# Shaping a nanobody against an archaeal ferredoxin

Our target is a ferredoxin from Archaea: MDKKEIFSRIKGMKDAKSNHKISSADSTGSTKAKYRIRYERDLCIGVAACVMSSPKYWEMDGEGKAILKQGREVSPGIFEIEISEEDYEESFGAAKECPVNCIHIINLETGEEII

Our starting binder is this nanobody: QVQLVESGGGLVQAGGSLRLSCAVSGRILSINAMGWFRQAPGKEREFVATINWIGGNTLYADSVKGRFTISRDTAKNMVFLQMNSLKIEDTALYYCAVVAEVLDPSGSGPVQYPYWGQGTQVTVSS

The predicted pose of the binder on its target:
Amino acid sequence: MDKKEIFSRIKGMKDAKSNHKISSADSTGSTKAKYRIRYERDLCIGVAACVMSSPKYWEMDGEGKAILKQGREVSPGIFEIEISEEDYEESFGAAKECPVNCIHIINLETGEEII
Amino acid sequence: QVQLVESGGGLVQAGGSLRLSCAVSGRILSINAMGWFRQAPGKEREFVATINWIGGNTLYADSVKGRFTISRDTAKNMVFLQMNSLKIEDTALYYCAVVAEVLDPSGSGPVQYPYWGQGTQVTVSS
């Protein structure tokens, strides 16, 4: 068993608490995306914790700052990507670890900025 | 392939100190950062501290600032956590983690991956 599978099992333990995301997806017409990650790169002080917690969405650049994988730059220094319900708990954990609040999660159905 | 080995855990009285160590071995191209996480029984794993490999910049959870110090030995691919003024609530299994670049077996070039150790137990008694 490689390290990637071990990491997926650790994430799976967390996801066991988060319900059947596919089965609860949706009547809203968007079965893939339920949340938006917003990343403010200029506020980032080198948060490797988000990469450790959420490697699906985060990596480090050569300056030690985080990169939001496949994120769209919606304005200078602000990056966004939409994520499914099944990735919410991992992404919330990564955002919670940022001491300068450079990572935000928005509920696409309500518009609420959860963190 | 990539393995992390933690050591230095144990039983200590409140107010005491411990030093955790973690060594990275295996086939890696480079280390980007290392860090420590912890998990108490019945709780979710939480971030403790990280250190960037180049530059040595550090980041700490608020609950440990001023008491814990992360440091690295870049020649030995090791990270350390000096834990001072320990409290009962610091009791947890402490995991070492690394963000490292490795060669993708498909030949696409280097990829970044996180790897985790098995953990070392820290128990703080009153």
């Amino acid at each position: 068993m490689d390290k990637k599978e071990i990491f997926s099992r650790i994430k799976g333990m967390k996801d066991a608490k988060s319900n059947h995301k596919i089965s609860s997806a949706d009547s809203t017409g968007s079965t893939k995306a339920k949340y938006r990650i917003r990343y403010e790169r200029d506020l980032c002080i080198g948060v490797a914790a988000c990469v450790m917690s959420s490697p699906k969405y985060w990596e480090m650049d050569g300056e030690g700052k985080a990169i939001l994988k496949q994120g769209r730059e919606v304005s200078p220094g602000i990056f966004e990507i939409e994520i499914s319900e099944e990735d919410y708990e991992e992404s919330f954990g990564a955002a919670k670890e940022c001491p300068v609040n450079c990572i935000h999660i928005i509920n696409l159905e309500t518009g609420e900025e959860i963190i | 392939q990539v393995q992390l080995v933690e050591s230095g855990g144990g039983l200590v009285q409140a107010g005491g100190s411990l030093r955790l160590s973690c060594a990275v071995s295996g086939r890696i191209l480079s280390i980007n950062a290392m860090g420590w996480f912890r998990q108490a029984p019945g709780k979710e794993r939480e971030f403790v501290a990280t250190i960037n490999w180049i530059g040595g910049n550090t980041l700490y959870a608020d609950s440990v600032k001023g008491r814990f110090t992360i440091s690295r030995d870049t020649a030995k691919n090791m990270v350390f956590l000096q834990m001072n003024s320990l409290k009962i609530e610091d009791t947890a299994l402490y995991y070492c983690a690394v963000v490292a670049e490795v060669l993708d077996p498909s030949g696409s070039g280097p990829v970044q991956y996180p790897y985790w150790g098995q953990g070392t137990q820290v128990t703080v008694s009153s």

Let's look at the site, numbering each chain sequentially rather than by an antibody scheme. The target presents Met52 on a helix, and the binder surrounds it with Phe37, Thr50, Ala97, Val99, Pro114 and Trp116. Nearby, binder Leu59 rests on a target loop carrying Ile45 and Val47, while binder Ala33 and Gln112 meet Met60 on a target strand.

Every structure and effect on binding here is a computed estimate, plausible but unmeasured. Each variant changes the best binder so far, which we'll call the baseline.

## 1. p.Asn52Gln + p.Tyr113Gln

In this binder, p.Asn52Gln + p.Tyr113Gln is predicted to reduce binding sharply. Binder Asn52, in CDR2, only grazes target Gly46, Ala48, Met60 and Gly64, and Tyr113, in CDR3, has no consistent partner. With both changed, the nanobody cannot be placed reliably. Perhaps the longer glutamine fits poorly at position 52, but such light contacts explain little. We keep the starting design.

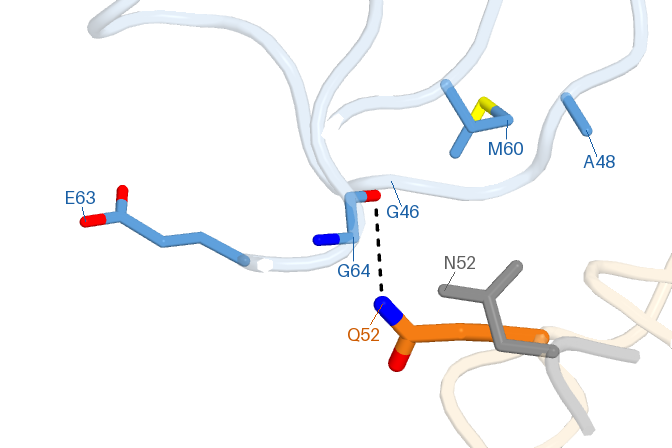
Here is p.Asn52Gln near target Gly46, Ala48, Met60 and Gly64, with the old side chain gray, the new one orange and the target's residues blue. These views use one predicted model apiece and draw its polar contacts as dashes; the text counts only contacts that most of the models share.

## 2. p.Met34Leu + p.Ala97Leu + p.Pro114Tyr

The p.Met34Leu + p.Ala97Leu + p.Pro114Tyr variant, modelled with the target, seems a much weaker binder. All three positions lie near target Met52: Met34 in CDR1 brushes it, while Ala97 and Pro114 in CDR3 sit against it, the proline also meeting target Pro55. No convincing complex emerges afterward. The added bulk at 97 and 114 may crowd the target methionine, and we carry nothing forward.

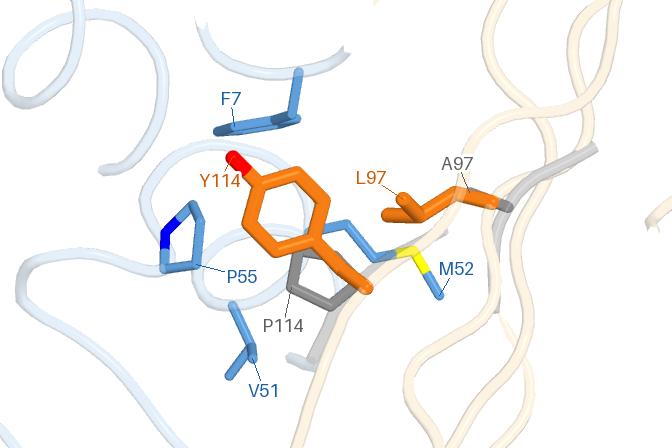
Laid onto the earlier pose, p.Pro114Tyr and p.Ala97Leu appear with target Val51, Met52 and Pro55.

## 3. p.Ala33Tyr + p.Asn52Gln + p.Tyr113Glu

Take p.Ala33Tyr + p.Asn52Gln + p.Tyr113Glu, and its predicted consequence for complex formation: a large loss. Ala33, in CDR1, lies against target Met60, where a tyrosine ring may not fit. But we also repeat the glutamine at binder position 52 and add a charge at 113, so we can't say which change leaves the binder without a clear pose. The baseline stands.

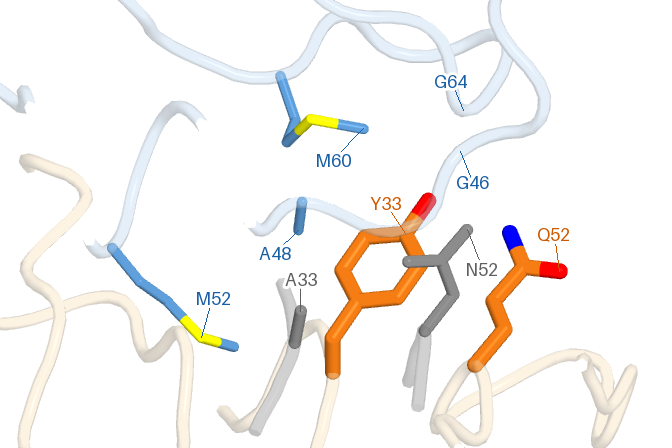
We see p.Ala33Tyr and p.Asn52Gln with target Gly46, Ala48, Met52 and Met60.

## 4. p.Tyr113Pro + p.Pro114Thr + p.Tyr115Gly

We evaluate p.Tyr113Pro + p.Pro114Thr + p.Tyr115Gly, which badly hurts predicted binding. Of these CDR3 residues, only Pro114 consistently touches the target, at Met52 and Pro55, and the variant has no dependable placement. Proline restricts a backbone and glycine loosens it, so rewriting this stretch could reshape the loop. We set it aside.

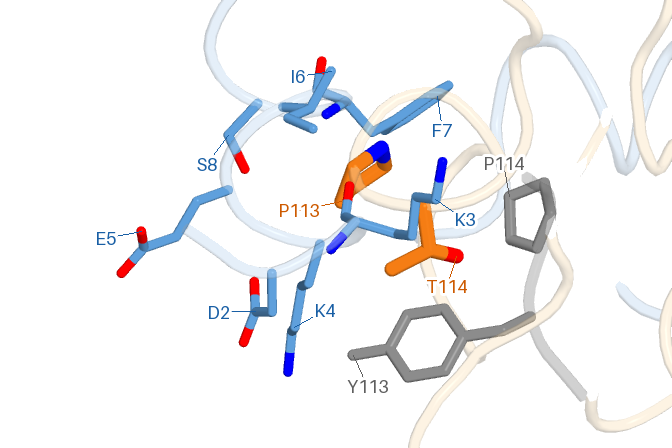
The changes p.Pro114Thr and p.Tyr113Pro are laid onto the earlier pose, with target Asp2 through Ser8 drawn.

## 5. p.Ala33Leu + p.Tyr113Thr

Where does p.Ala33Leu + p.Tyr113Thr stand? Its predicted affinity falls far below the baseline, and its position on the target becomes uncertain. Leucine may be too large where binder Ala33 meets target Met60. Notice, though, that every variant replacing binder Tyr113 has fared badly, so that residue might support CDR3 without steadily touching the target. We keep both original residues.

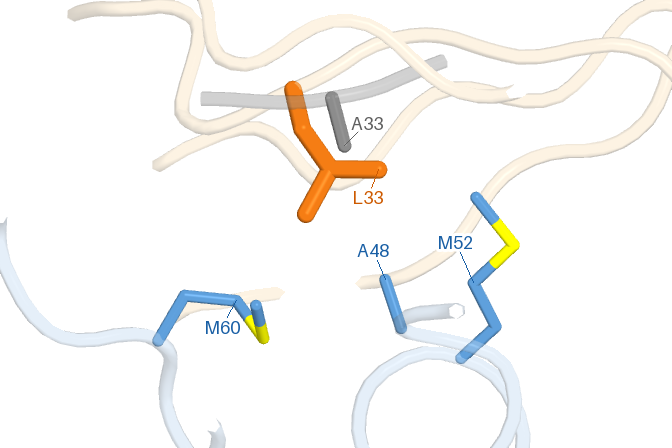
This is p.Ala33Leu beside target Ala48, Met52 and Met60.

## 6. p.Leu59Phe + p.Pro114Ser

In this binder, p.Leu59Phe + p.Pro114Ser is predicted to boost binding greatly. In CDR2, Leu59 touches target Ile45, Val47 and Pro99, whereas phenylalanine lies along Ile45, Gly46 and Val47. A flat ring plausibly suits the exposed backbone at a glycine. In CDR3, the proline's packing on target Met52 and Pro55 gives way to a hydrogen bond from Ser114 to the backbone of target Val51, something proline cannot donate.

The pose shifts too. Binder Phe47 now meets target Val47, and binder Thr50 and Asn52 hydrogen-bond to the target backbone at Val47 and Gly46, respectively. We can't divide the credit, and both changes enter the new baseline.

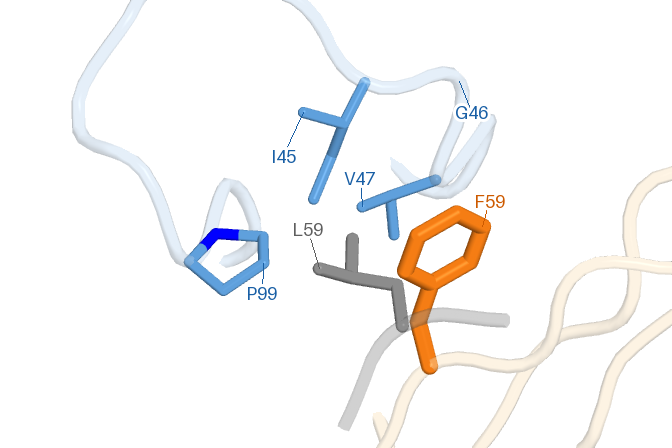
Here p.Leu59Phe is shown with target Ile45, Gly46, Val47 and Pro99.

## 7. p.Trp53Gln + p.Glu101Phe + p.Pro110Ile

Modelled in complex, the p.Trp53Gln + p.Glu101Phe + p.Pro110Ile variant seems a stronger binder. None of the old residues holds a lasting contact. Now, with another shift in pose, CDR3 reaches the target's N-terminal helix: binder Phe101 rests on its Ile6, Phe7 and Ile10, and binder Ile110 on its Ile6 and Ile10. Gln53, in CDR2, merely skims target Lys3.

Elsewhere, the backbone of binder Ile31 hydrogen-bonds to target Lys3, and binder Ile54 settles against target Phe7 and Met60. Covering the helix's greasy face is the likely benefit, though no change is tested alone. All three join the baseline.

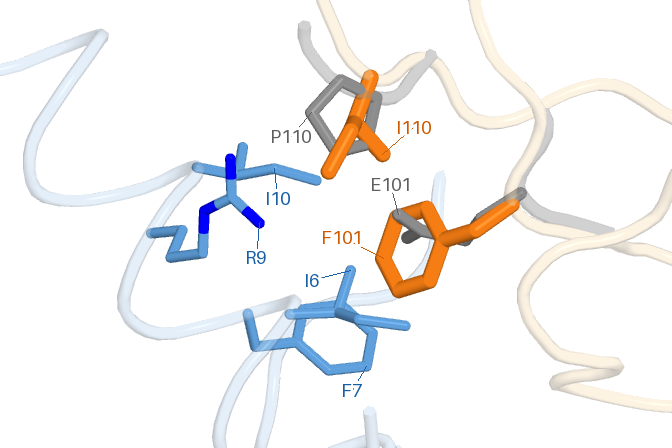
With the old binder laid onto the new pose, p.Glu101Phe and p.Pro110Ile appear beside target Ile6, Phe7, Arg9 and Ile10.

## 8. p.Asn32Thr + p.Gly35Leu

For p.Asn32Thr + p.Gly35Leu, the computed consequence for complex formation is a heavy loss. In CDR1, Gly35 hardly reaches target Met52, while leucine contacts Ala48, Ala49 and Met52. Binder Thr50 also gains packing on target Val47. But binder Thr32 keeps only target Met60, where asparagine also touches Phe7. Binder Ala33 and Ile54 come off that methionine, and binder Ile31 loses its bond to target Lys3. Filling one space may pry neighboring contacts apart, so the baseline stays.

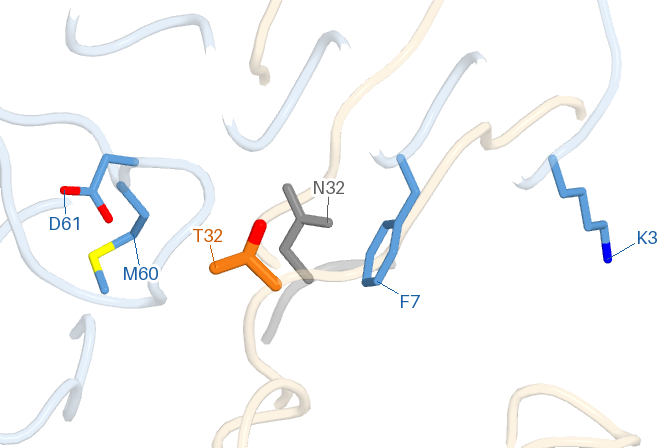
We see p.Asn32Thr with target Lys3, Phe7, Met60 and Asp61.

## 9. p.Ala33Thr + p.Phe59Val

Next we evaluate p.Ala33Thr + p.Phe59Val, which severely hurts predicted binding. There is no trustworthy pose to inspect. Valine probably cannot cover target Ile45 through Val47 as the ring does, and threonine again enlarges the binder's alanine against target Met60. Either could be responsible, and we adopt neither.

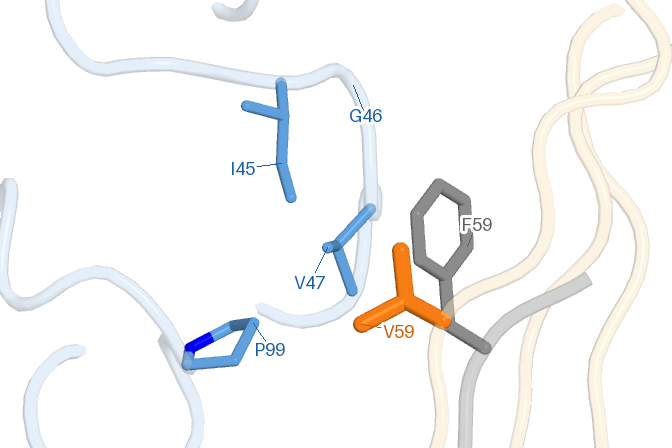
This view shows p.Phe59Val with target Ile45, Gly46, Val47 and Pro99.

## 10. p.Ser30Tyr + p.Ala97Ile

With p.Ser30Tyr + p.Ala97Ile, expected affinity is greatly diminished versus the baseline. In CDR1, Ser30 hydrogen-bonds to target Lys3, whereas tyrosine leans on target Ile6 and Phe7. Binder Ile97 touches target Met52, as the alanine does.

Binder Leu29 gains target Ile6, and binder Ile110 gains target Arg9 and Met13. However, binder Ile31 releases target Lys3, and binder Ile54 leaves target Phe7 and Met60. Apparently the new packing doesn't repay what is lost. We keep the baseline.

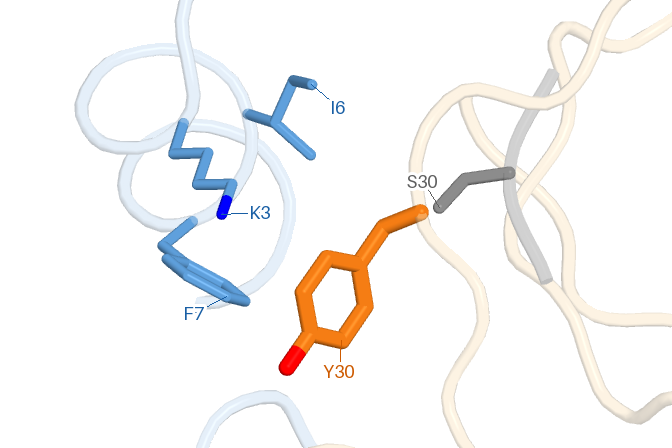
Here is p.Ser30Tyr beside target Lys3, Ile6 and Phe7.

## 11. p.Val99Trp + p.Phe101Val

In this binder, p.Val99Trp + p.Phe101Val is predicted to reduce binding steeply. Binder Val99 nestles among target Val51, Met52 and Met60. The variant docks differently, with its tryptophan on target Val47 and Pro99, and its Val101 retains none of the phenylalanine's hold on the N-terminal helix. One side chain may be too large and the other too short. Neither goes forward.

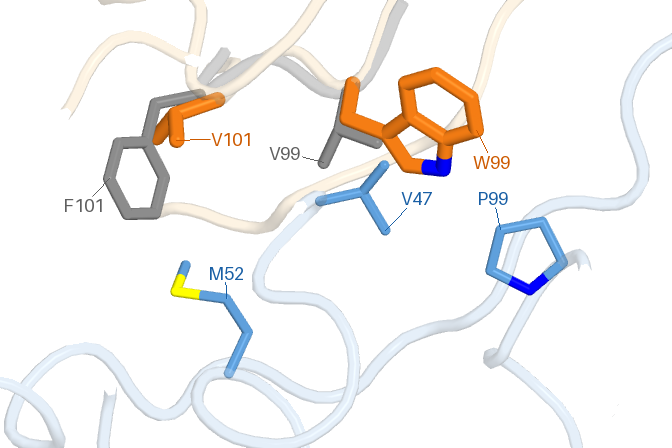
With the old binder laid onto the new pose, p.Val99Trp and p.Phe101Val appear with target Val47, Met52 and Pro99.

## 12. p.Asn52Asp + p.Phe101Leu

The modelled p.Asn52Asp + p.Phe101Leu variant looks a far weaker binder. Binder Asn52 hydrogen-bonds to the target backbone at Gly46 and Gly64, while aspartate only brushes Gly46 and Met60. That may be because a carboxylate cannot donate hydrogen bonds as an amide can. Meanwhile, binder Leu101 keeps target Ile10 but gives up Ile6 and Phe7. Binder Ile110 also loses target Ile6, and binder Ile31 its bond to target Lys3. The baseline holds.

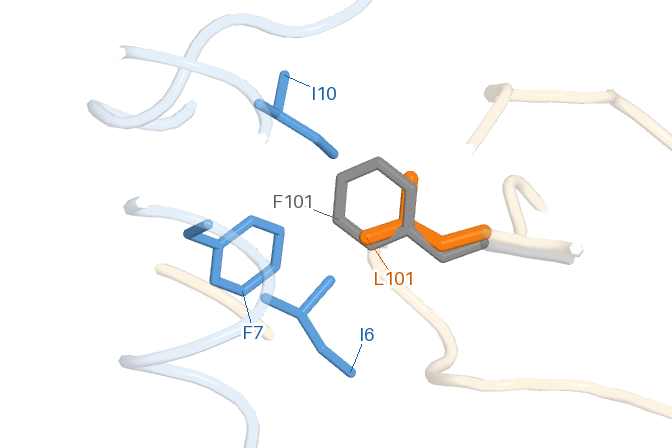
We see p.Phe101Leu alongside target Ile6, Phe7 and Ile10.

## 13. p.Phe59Leu + p.Phe101Leu + p.Ile110Leu

Consider p.Phe59Leu + p.Phe101Leu + p.Ile110Leu, and its predicted effect on complex formation: a large loss. The old side chains cover the target's Ile45 loop and N-terminal helix, and with leucines there, no credible arrangement appears. All three positions remain hydrophobic, which suggests that shape and reach matter as well. We stay with the baseline.

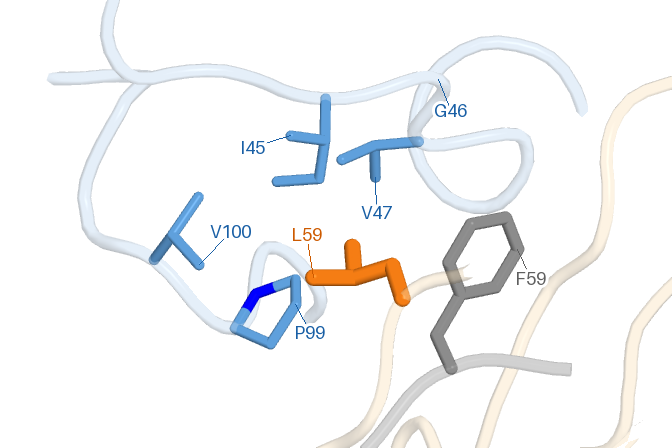
This is p.Phe59Leu with target Ile45, Gly46, Val47, Pro99 and Val100.

## 14. p.Asn52Asp + p.Ser114Thr

We evaluate p.Asn52Asp + p.Ser114Thr, which hurts computed binding badly and leaves the pose unresolved. Aspartate may again forfeit the bonds to target Gly46 and Gly64. Binder Ser114 bonds to the backbone of target Val51 while tucked against Met52 and Pro55. Threonine keeps the hydroxyl, but its extra methyl may not fit. We can't separate these effects, and we keep neither change.

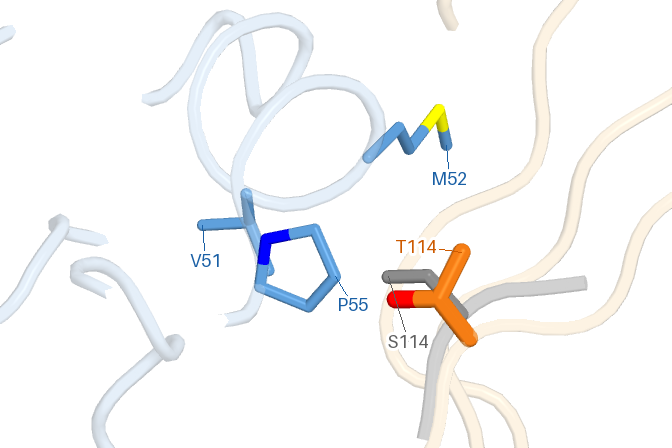
Here p.Ser114Thr appears with target Val51, Met52 and Pro55.

## 15. p.Phe59Tyr + p.Ala97Asn

And the status of p.Phe59Tyr + p.Ala97Asn? Predicted affinity is lower than the baseline's. Binder Tyr59 preserves the ring's contacts with target Ile45 through Val47 and adds a hydrogen bond to the Ile45 backbone. Binder Asn97 still touches target Met52, whose backbone gains a bond from binder Ser114.

Yet binder Ile54 and Val99 lose target Met60, and binder Ile31 loses target Lys3. Burying a polar amide against methionine may cost more than the new bonds return, though the tyrosine could contribute too. The baseline is unchanged.

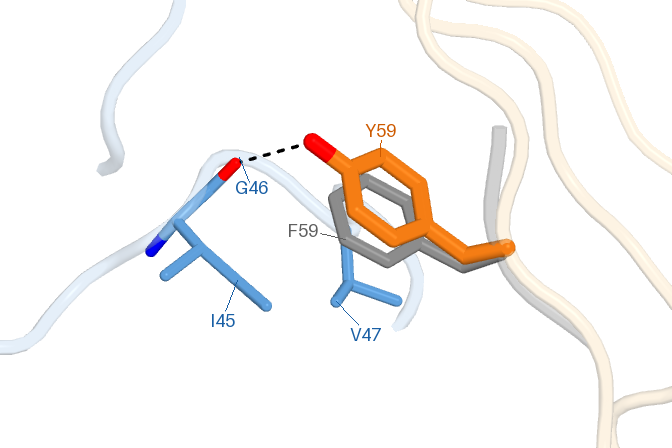
With the old binder laid onto the new pose, p.Phe59Tyr is shown beside target Ile45, Gly46 and Val47.

## What this target wants

Our best design overall comes from variant 7: QVQLVESGGGLVQAGGSLRLSCAVSGRILSINAMGWFRQAPGKEREFVATINQIGGNTFYADSVKGRFTISRDTAKNMVFLQMNSLKIEDTALYYCAVVAFVLDPSGSGIVQYSYWGQGTQVTVSS

It carries p.Trp53Gln + p.Leu59Phe + p.Glu101Phe + p.Pro110Ile + p.Pro114Ser. It is predicted to bind far better than the start, with moderate confidence in the modelled interface.

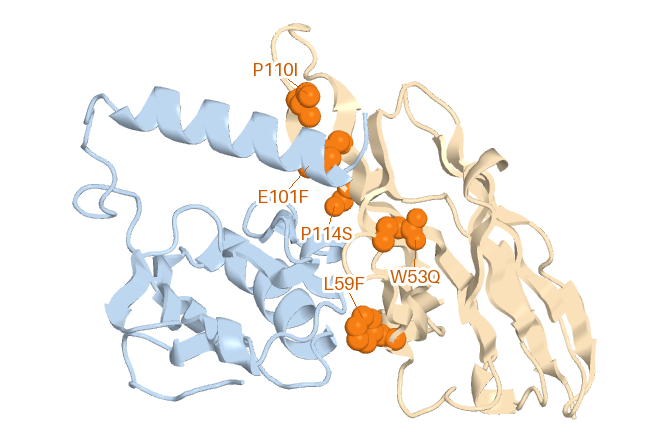
The whole final complex shows the target in pale blue and the binder in pale orange, with side chains that differ from the start as orange spheres.

So what should you take home? The changes always come in groups, so preferences at single positions are inferences. Around target Met52, the predictions favor compact binder residues, Ala97, Val99 and Ser114, flanked by framework Phe37 and Trp116. At target Met60, they favor a small binder Ala33, supported by Asn32, Ile54 and Gln112.

Along the target's Ile45 loop, they favor a phenylalanine ring at binder position 59, with binder Thr50 and Asn52 hydrogen-bonding to the target backbone. On the N-terminal helix, they favor hydrophobic cover from binder Phe101 and Ile110, while binder Ser30 and the Ile31 backbone hold target Lys3. Framework Glu44 and Arg45 add modelled salt bridges to target Lys96 and Glu97, though no variant tests them.

The predictions argue against extra bulk at binder positions 33, 35, 97 and 99, against replacing binder Asn52, and against trading the rings at 59 and 101 for smaller aliphatic side chains. Above all, they favor new contacts that leave the hold on target Lys3 and Met60 intact.